# Reading a nanobody interface on a UPF0033 domain

The surface covered by this nanobody consisted of the target's N-terminal strand, the loop after it, and a patch on the neighboring strands where hydrophobic and charged side chains mingled. The target was a UPF0033 domain-containing protein from Eubacteriales.

Target sequence: MDNLIDARGLACPEPVIMVQQAVKKSNDFQIIVDNNIAVQNITRFCNNKGFSITKKDENGEFILHITKK

Starting nanobody: QVQLVESGGGSVQAGGSLRLSCAASGSTSSLSIMGWFRQAPGKEREGVAALIRDIGVTYYADSVKGRFTVSLDNAKNTVYLQMNSLKPEDTALYYCAATERGYTFDADSDDDNYWGQGTQVTVSA

Here is the predicted structure of the unmutated complex.
Amino acid sequence: MDNLIDARGLACPEPVIMVQQAVKKSNDFQIIVDNNIAVQNITRFCNNKGFSITKKDENGEFILHITKK
Amino acid sequence: QVQLVESGGGSVQAGGSLRLSCAASGSTSSLSIMGWFRQAPGKEREGVAALIRDIGVTYYADSVKGRFTVSLDNAKNTVYLQMNSLKPEDTALYYCAATERGYTFDADSDDDNYWGQGTQVTVSA
Repeated sequence: MDNLIDARGLACPEPVIMVQQAVKKSNDFQIIVDNNIAVQNITRFCNNKGFSITKKDENGEFILHITKK
Repeated sequence: QVQLVESGGGSVQAGGSLRLSCAASGSTSSLSIMGWFRQAPGKEREGVAALIRDIGVTYYADSVKGRFTVSLDNAKNTVYLQMNSLKPEDTALYYCAATERGYTFDADSDDDNYWGQGTQVTVSA
């Protein structure tokens, strides 16, 4: 089972910072965020670093699954 | 502070079932993710199942999918692990764990989780 992070309620930039720390320890994890700015920032980080990211939309909340290629 | 107390461990033959319980007490309203880890002798602790409390989303290790079910009784602040079709390789010390938002639910050395003391599950062939 992969590492899980619930980052809902955290203000920018905290969710992307948590992703930056998580990729140092895991090649596969999921993070929950509650705003599109967090999604955009995390997606940009993953694209720049070559990580795969998928998104599931849950009524304005987003479950992001991040894997290192 | 949060305290987690596991129960329900024991010995069972392969193919059998057990249900683990983990009662949470203290400042439980801050908990976001609850679930189970296990550690077999000579192995690292691994995640088994987890549940996100307010949306009910569940996660499982590939090795237990279809056999184990994690669930929550909000009224009792108790998370359960129903273990069916048990195999000898499921033998381990099972730990309940819980985390707050902004922390990582993982088995690693970080002090992000509240942990129970563990309950032994032994599955004989």

All structures and outcomes here were computed predictions, with no experimental check. Residues are numbered sequentially along each chain, not by an antibody scheme. Each candidate was compared with the parent sequence, meaning the best design up to that point.

## CDR3 near the target's N-terminus

The first candidate, Asp106Ser, replaced a binder aspartate that rested against target Asn3. With this mutation, the nanobody was predicted to bind more readily. Serine kept the contact, so the benefit may have come from a smaller, uncharged side chain near the target's acidic Asp2. Ser106 was carried forward.

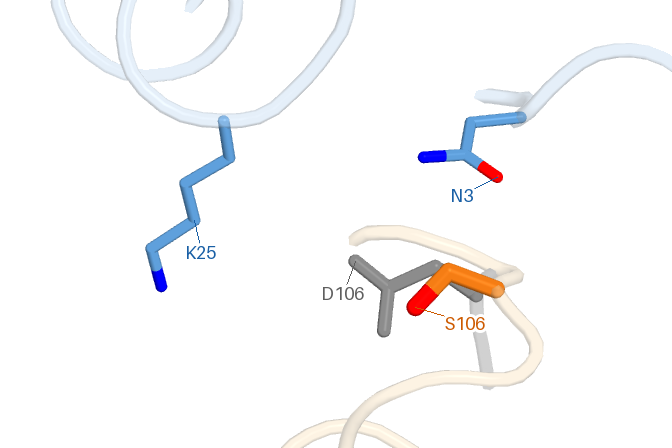
Asp106Ser beside target Asn3 and Lys25, with the old side chain gray, the new one orange and target residues blue. These views use one predicted model apiece and draw its polar contacts as dashes; some don't hold up in repeat predictions, and the text doesn't count them.

## CDR2 and CDR1 over the strands

Ile52Pro changed a CDR2 residue that packed against target Ile32. Carrying proline, the binder was expected to attach more firmly. The ring reached both Leu4 and Ile32, binder Ile55 gained contact with Ile32 and Glu58, and the backbone of binder Arg53 hydrogen-bonded to Arg8, although binder Asp54 lost its salt bridge to that arginine. Proline probably held the loop in a shape suited to this surface, and it joined the parent sequence.

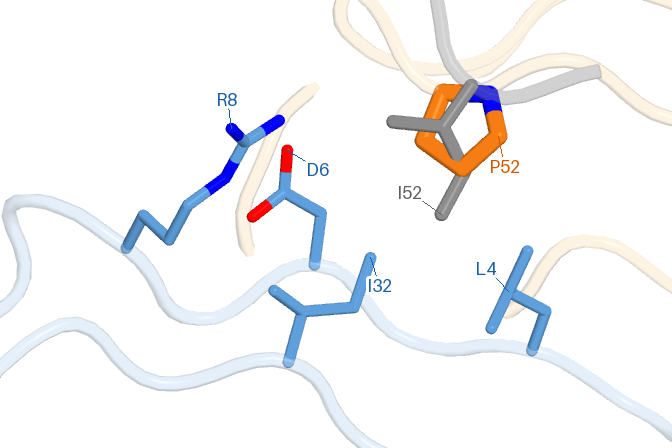
Ile52Pro with target Leu4, Asp6, Arg8 and Ile32.

Val57Thr introduced a hydroxyl where the binder's valine touched target Glu58 and Ile63. One would expect this candidate to bind more weakly than the parent sequence. Threonine hydrogen-bonded to Glu58 and still met Ile63, but binder Ile55 left Ile32. The new bond apparently did not repay the disturbed hydrophobic packing, and valine stayed.

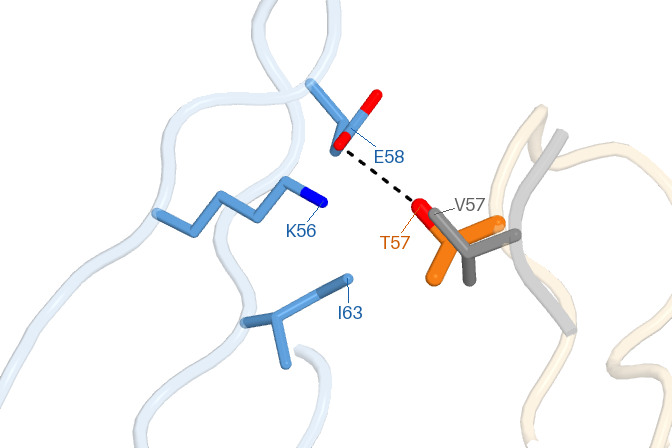
Val57Thr with target Lys56, Glu58 and Ile63.

In CDR1, Ser32Asn enlarged a residue that lay against target Asp6 and hydrogen-bonded to it. Against the parent sequence, it likely lost on binding by a wide margin. Asparagine kept both interactions, but the salt bridge from binder Arg101 to Asp6 disappeared, as did the hydrogen bond from binder Tyr59 to Gln30. Crowding around Asp6 was a plausible cause.

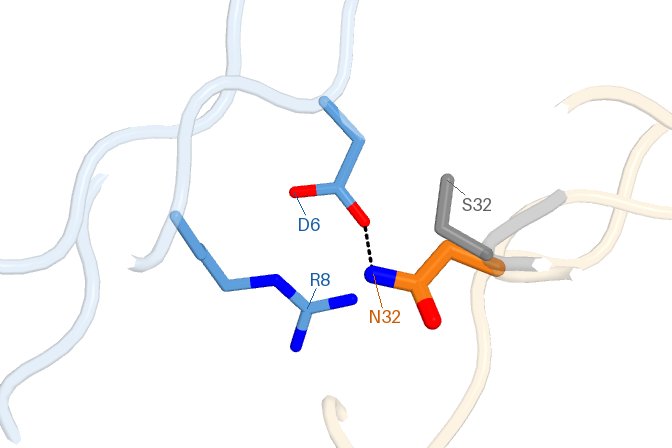
Ser32Asn with target Asp6 and Arg8.

Ile55Tyr placed an aromatic ring where CDR2 met target Ile32, Glu58 and Ile63. The resulting binder was predicted to bind far less readily. Tyrosine reached Arg8 and Glu61 but gave up Ile63, which binder Val57 also lost. The larger ring seemed to unseat the loop from a patch that a compact aliphatic group fitted.

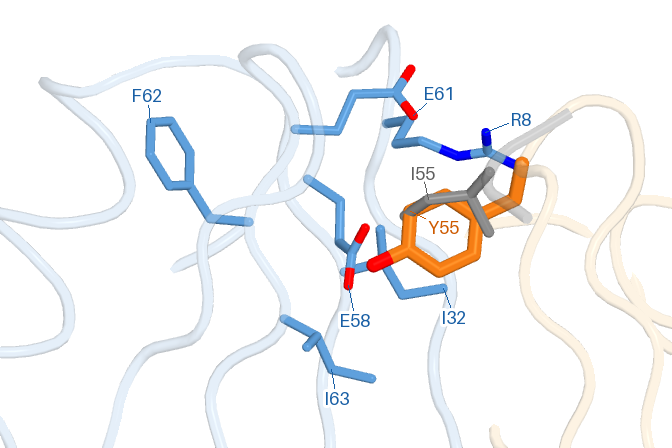
Ile55Tyr with target Arg8, Ile32, Glu58, Glu61, Phe62 and Ile63.

## Around target Met1 and Leu4

Phe105Ile altered a CDR3 residue that packed on target Met1 and Leu4 and paired with the backbone of Leu4. Carrying isoleucine, the binder was expected to attach much less firmly. Its backbone hydrogen bond moved to Met1, and its side-chain packing vanished. The aromatic ring had probably helped keep CDR3 aligned with the target strand.

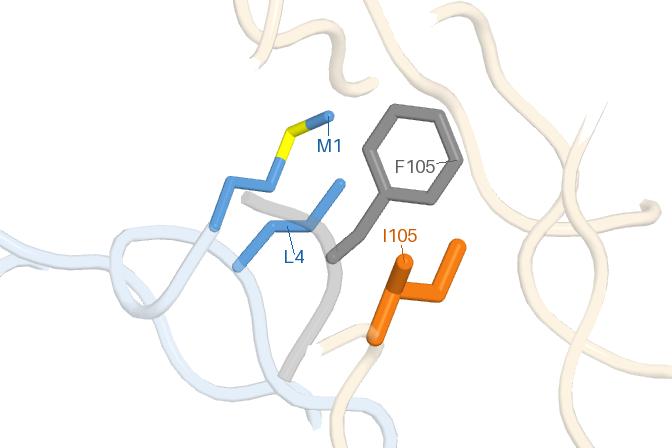
Phe105Ile with target Met1 and Leu4.

Tyr59Trp enlarged a CDR2 residue that touched target Met1, Leu4 and Gln30, with a hydrogen bond to the last. One would expect weaker binding from this candidate. Tryptophan exchanged Gln30 for a hydrogen bond to Asp2, while binder Ala50 and Phe105 lost contact with Met1. The bulkier ring may have displaced the target's N-terminus.

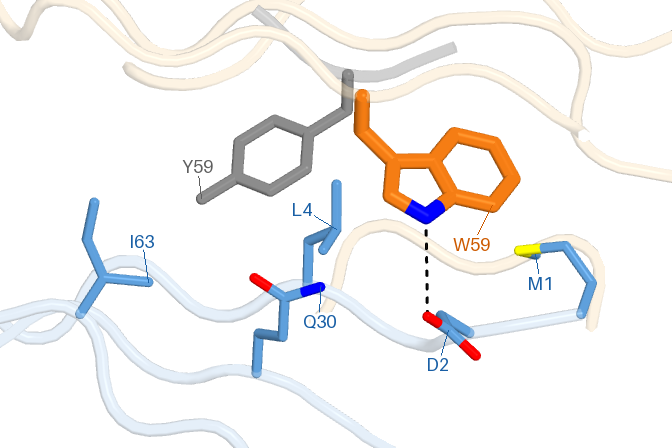
Tyr59Trp with target Met1, Asp2, Leu4, Gln30 and Ile63.

## Between target Leu4 and Arg8

Pro52Val revisited the binder proline, then in contact with target Leu4 and Ile32. The candidate likely lost to the parent sequence on binding. Valine touched only Ile32, and binder Ile55 came away from Ile32, Glu58 and Ile63. Since both isoleucine and valine trailed proline, loop shape seemed to matter more here than hydrophobicity alone.

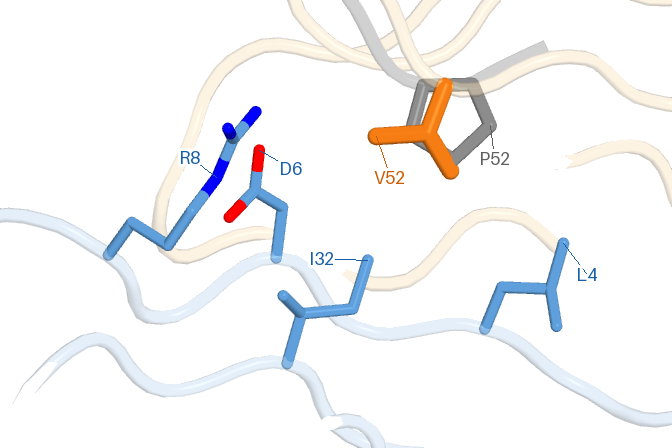
Pro52Val with target Leu4, Asp6, Arg8 and Ile32.

Arg101Trp replaced a CDR3 arginine that formed a salt bridge with target Asp6 and hydrogen-bonded to the backbone of Arg8, despite lying near that residue's positive charge. The mutant was predicted to bind far less readily. No reliable bound arrangement emerged, so its contacts could not be read. A rigid, neutral indole was presumably a poor substitute for a flexible hydrogen-bond donor in this polar spot.

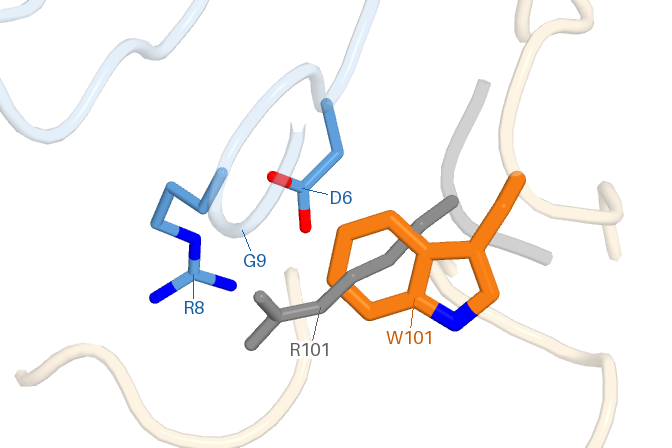
Arg101Trp with target Asp6, Arg8 and Gly9.

Ile33Phe enlarged a CDR1 side chain lying on target Leu4 and Asp6. Carrying phenylalanine, the binder was expected to attach more firmly. The ring extended to Ile5 and Ile32, and both the backbone of binder Phe105 and Ser106 gained hydrogen bonds to Asn3. Fuller packing across the strands apparently outweighed the lost contacts of Pro52 with Leu4, Tyr59's hydroxyl with Gln30, and Phe105 with Met1. Phe33 entered the parent sequence.

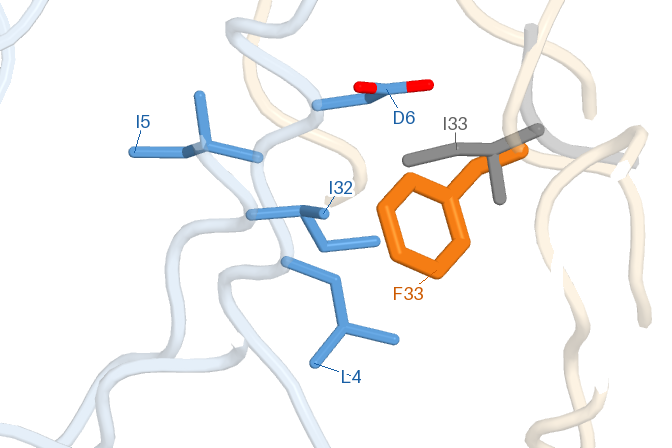
Ile33Phe with target Leu4, Ile5, Asp6 and Ile32.

## Beside target Asn3

Ser106Val removed the binder hydroxyl that now hydrogen-bonded to target Asn3. One would expect this candidate to bind much more weakly. The modelled complex was too uncertain to interpret, but valine's side chain could not supply that bond, and its branching may have crowded the site.

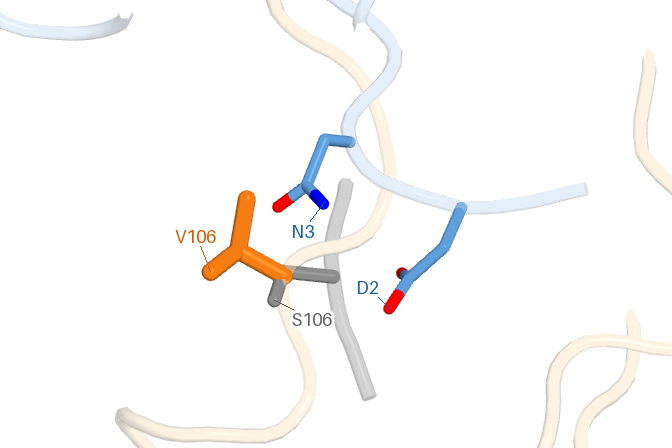
Ser106Val laid onto the parent sequence's pose, with target Asp2 and Asn3.

Ser106Leu offered a longer hydrophobic group in place of the same Asn3 partner. It likely lost heavily on binding, again without a dependable placement on the target. Together with the original aspartate, these mutations suggested that the position suited a small, neutral, polar residue.

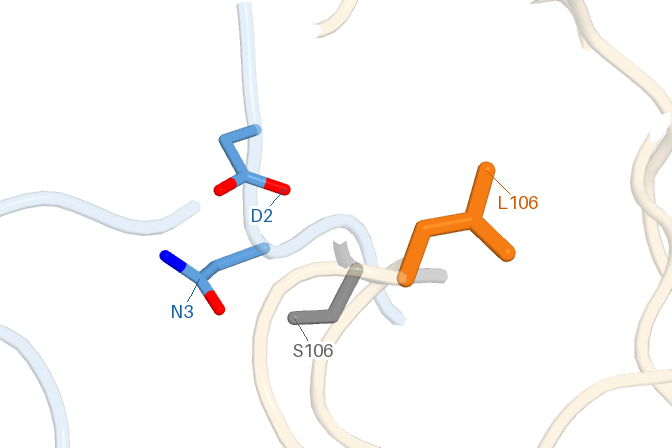
Ser106Leu laid onto the parent sequence's pose, with target Asp2 and Asn3.

## The Ile63 patch and the N-terminal strand

Val57Pro put a ring into CDR2 where valine touched target Glu58 and Ile63. This binder was predicted to bind far less readily. Proline retained only Ile63, and the backbone of binder Asp54 lost its hydrogen bond to Arg8, although Tyr59 regained its bond to Gln30. With threonine also disfavored, the site seemed to need a nonpolar side chain on an undistorted backbone.

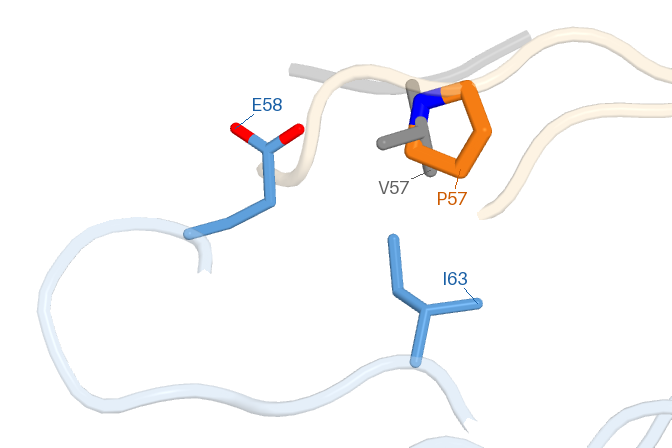
Val57Pro with target Glu58 and Ile63.

Phe105Val shrank the CDR3 residue that packed on target Leu4 and paired with the backbones of Asn3 and Leu4. Carrying valine, the binder was expected to attach much less firmly. No trustworthy complex was obtained. As with isoleucine, a branched aliphatic group apparently could not stand in for the ring.

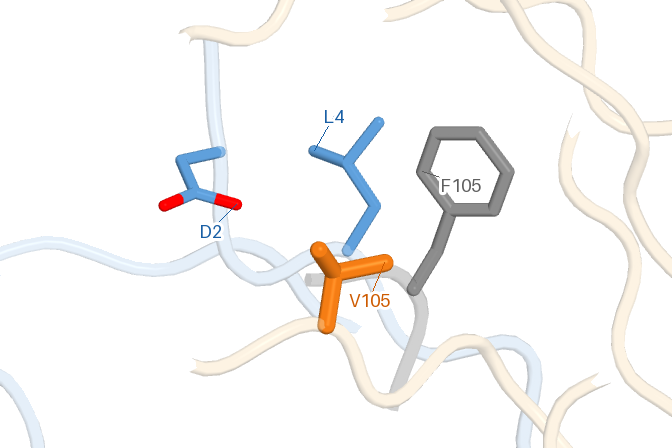
Phe105Val laid onto the parent sequence's pose, with target Asp2 and Leu4.

## The rim of the interface

Tyr103Arg changed a CDR3 residue that only grazed target Leu4, Ile5, Asp6 and Met18. One would expect this candidate to bind about as tightly as the parent sequence. Arginine remained equally peripheral, which probably explained the tolerance. Tyrosine was retained.

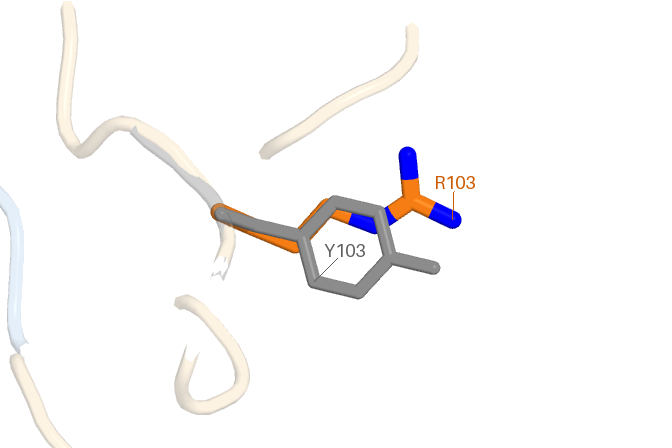
Tyr103Arg, with no target residue close enough to be drawn.

Asp54Ser altered a CDR2 residue whose backbone hydrogen-bonded to target Arg8. The candidate likely tied on binding and was not adopted. Serine preserved the bond, as suited a main-chain interaction. Binder Arg101 lost its salt bridge to Asp6 but also its close approach to the like-charged Arg8, and these effects may have offset each other.

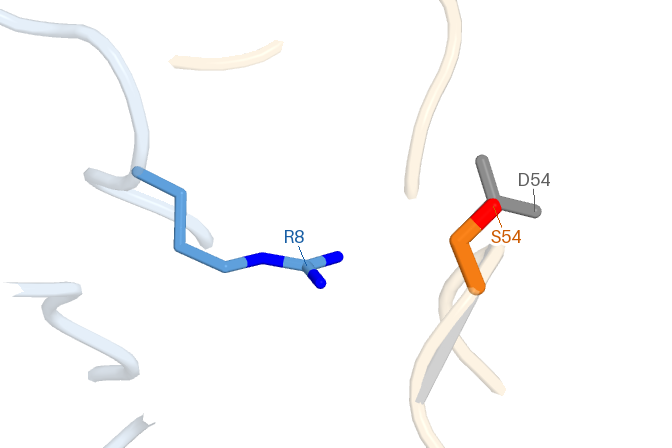
Asp54Ser with target Arg8.

## What the target asked of a binder

The best design overall carried Ile33Phe/Ile52Pro/Asp106Ser. It was predicted to bind far better than the starting nanobody, with a confidently modelled interface.

Final nanobody: QVQLVESGGGSVQAGGSLRLSCAASGSTSSLSFMGWFRQAPGKEREGVAALPRDIGVTYYADSVKGRFTVSLDNAKNTVYLQMNSLKPEDTALYYCAATERGYTFSADSDDDNYWGQGTQVTVSA

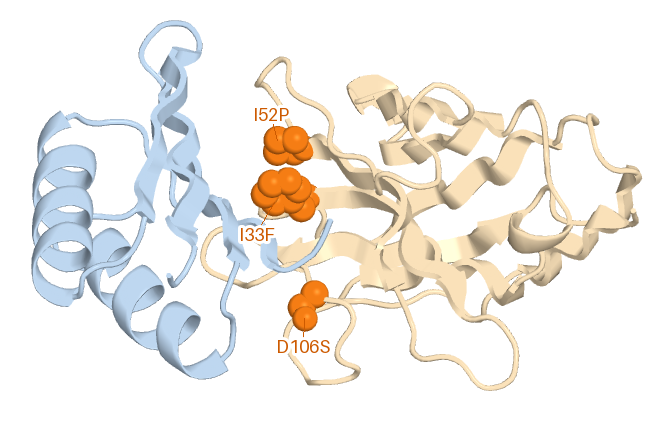
The final complex, with the target pale blue, the binder pale orange and side chains that differ from the start as orange spheres.

The predictions favored a CDR3 that followed the target's N-terminal strand through backbone hydrogen bonds from Gly102 and Phe105, with aromatic rings at binder positions 33 and 105 covering target Leu4. Target Asp6 was best served by a small serine at 32 and an arginine at 101, and target Asn3 by a serine at 106. In CDR2, the preferred combination was proline at 52, compact aliphatic Ile55 and Val57 over the patch formed by target Ile32 and Ile63, and Tyr59 beside target Met1.

Binder positions 54 and 103 each tolerated the one substitution tried. Elsewhere, the predictions argued against extra bulk at 32, 55 and 59, branched aliphatic residues at 52, 105 and 106, threonine or proline at 57, and tryptophan at 101.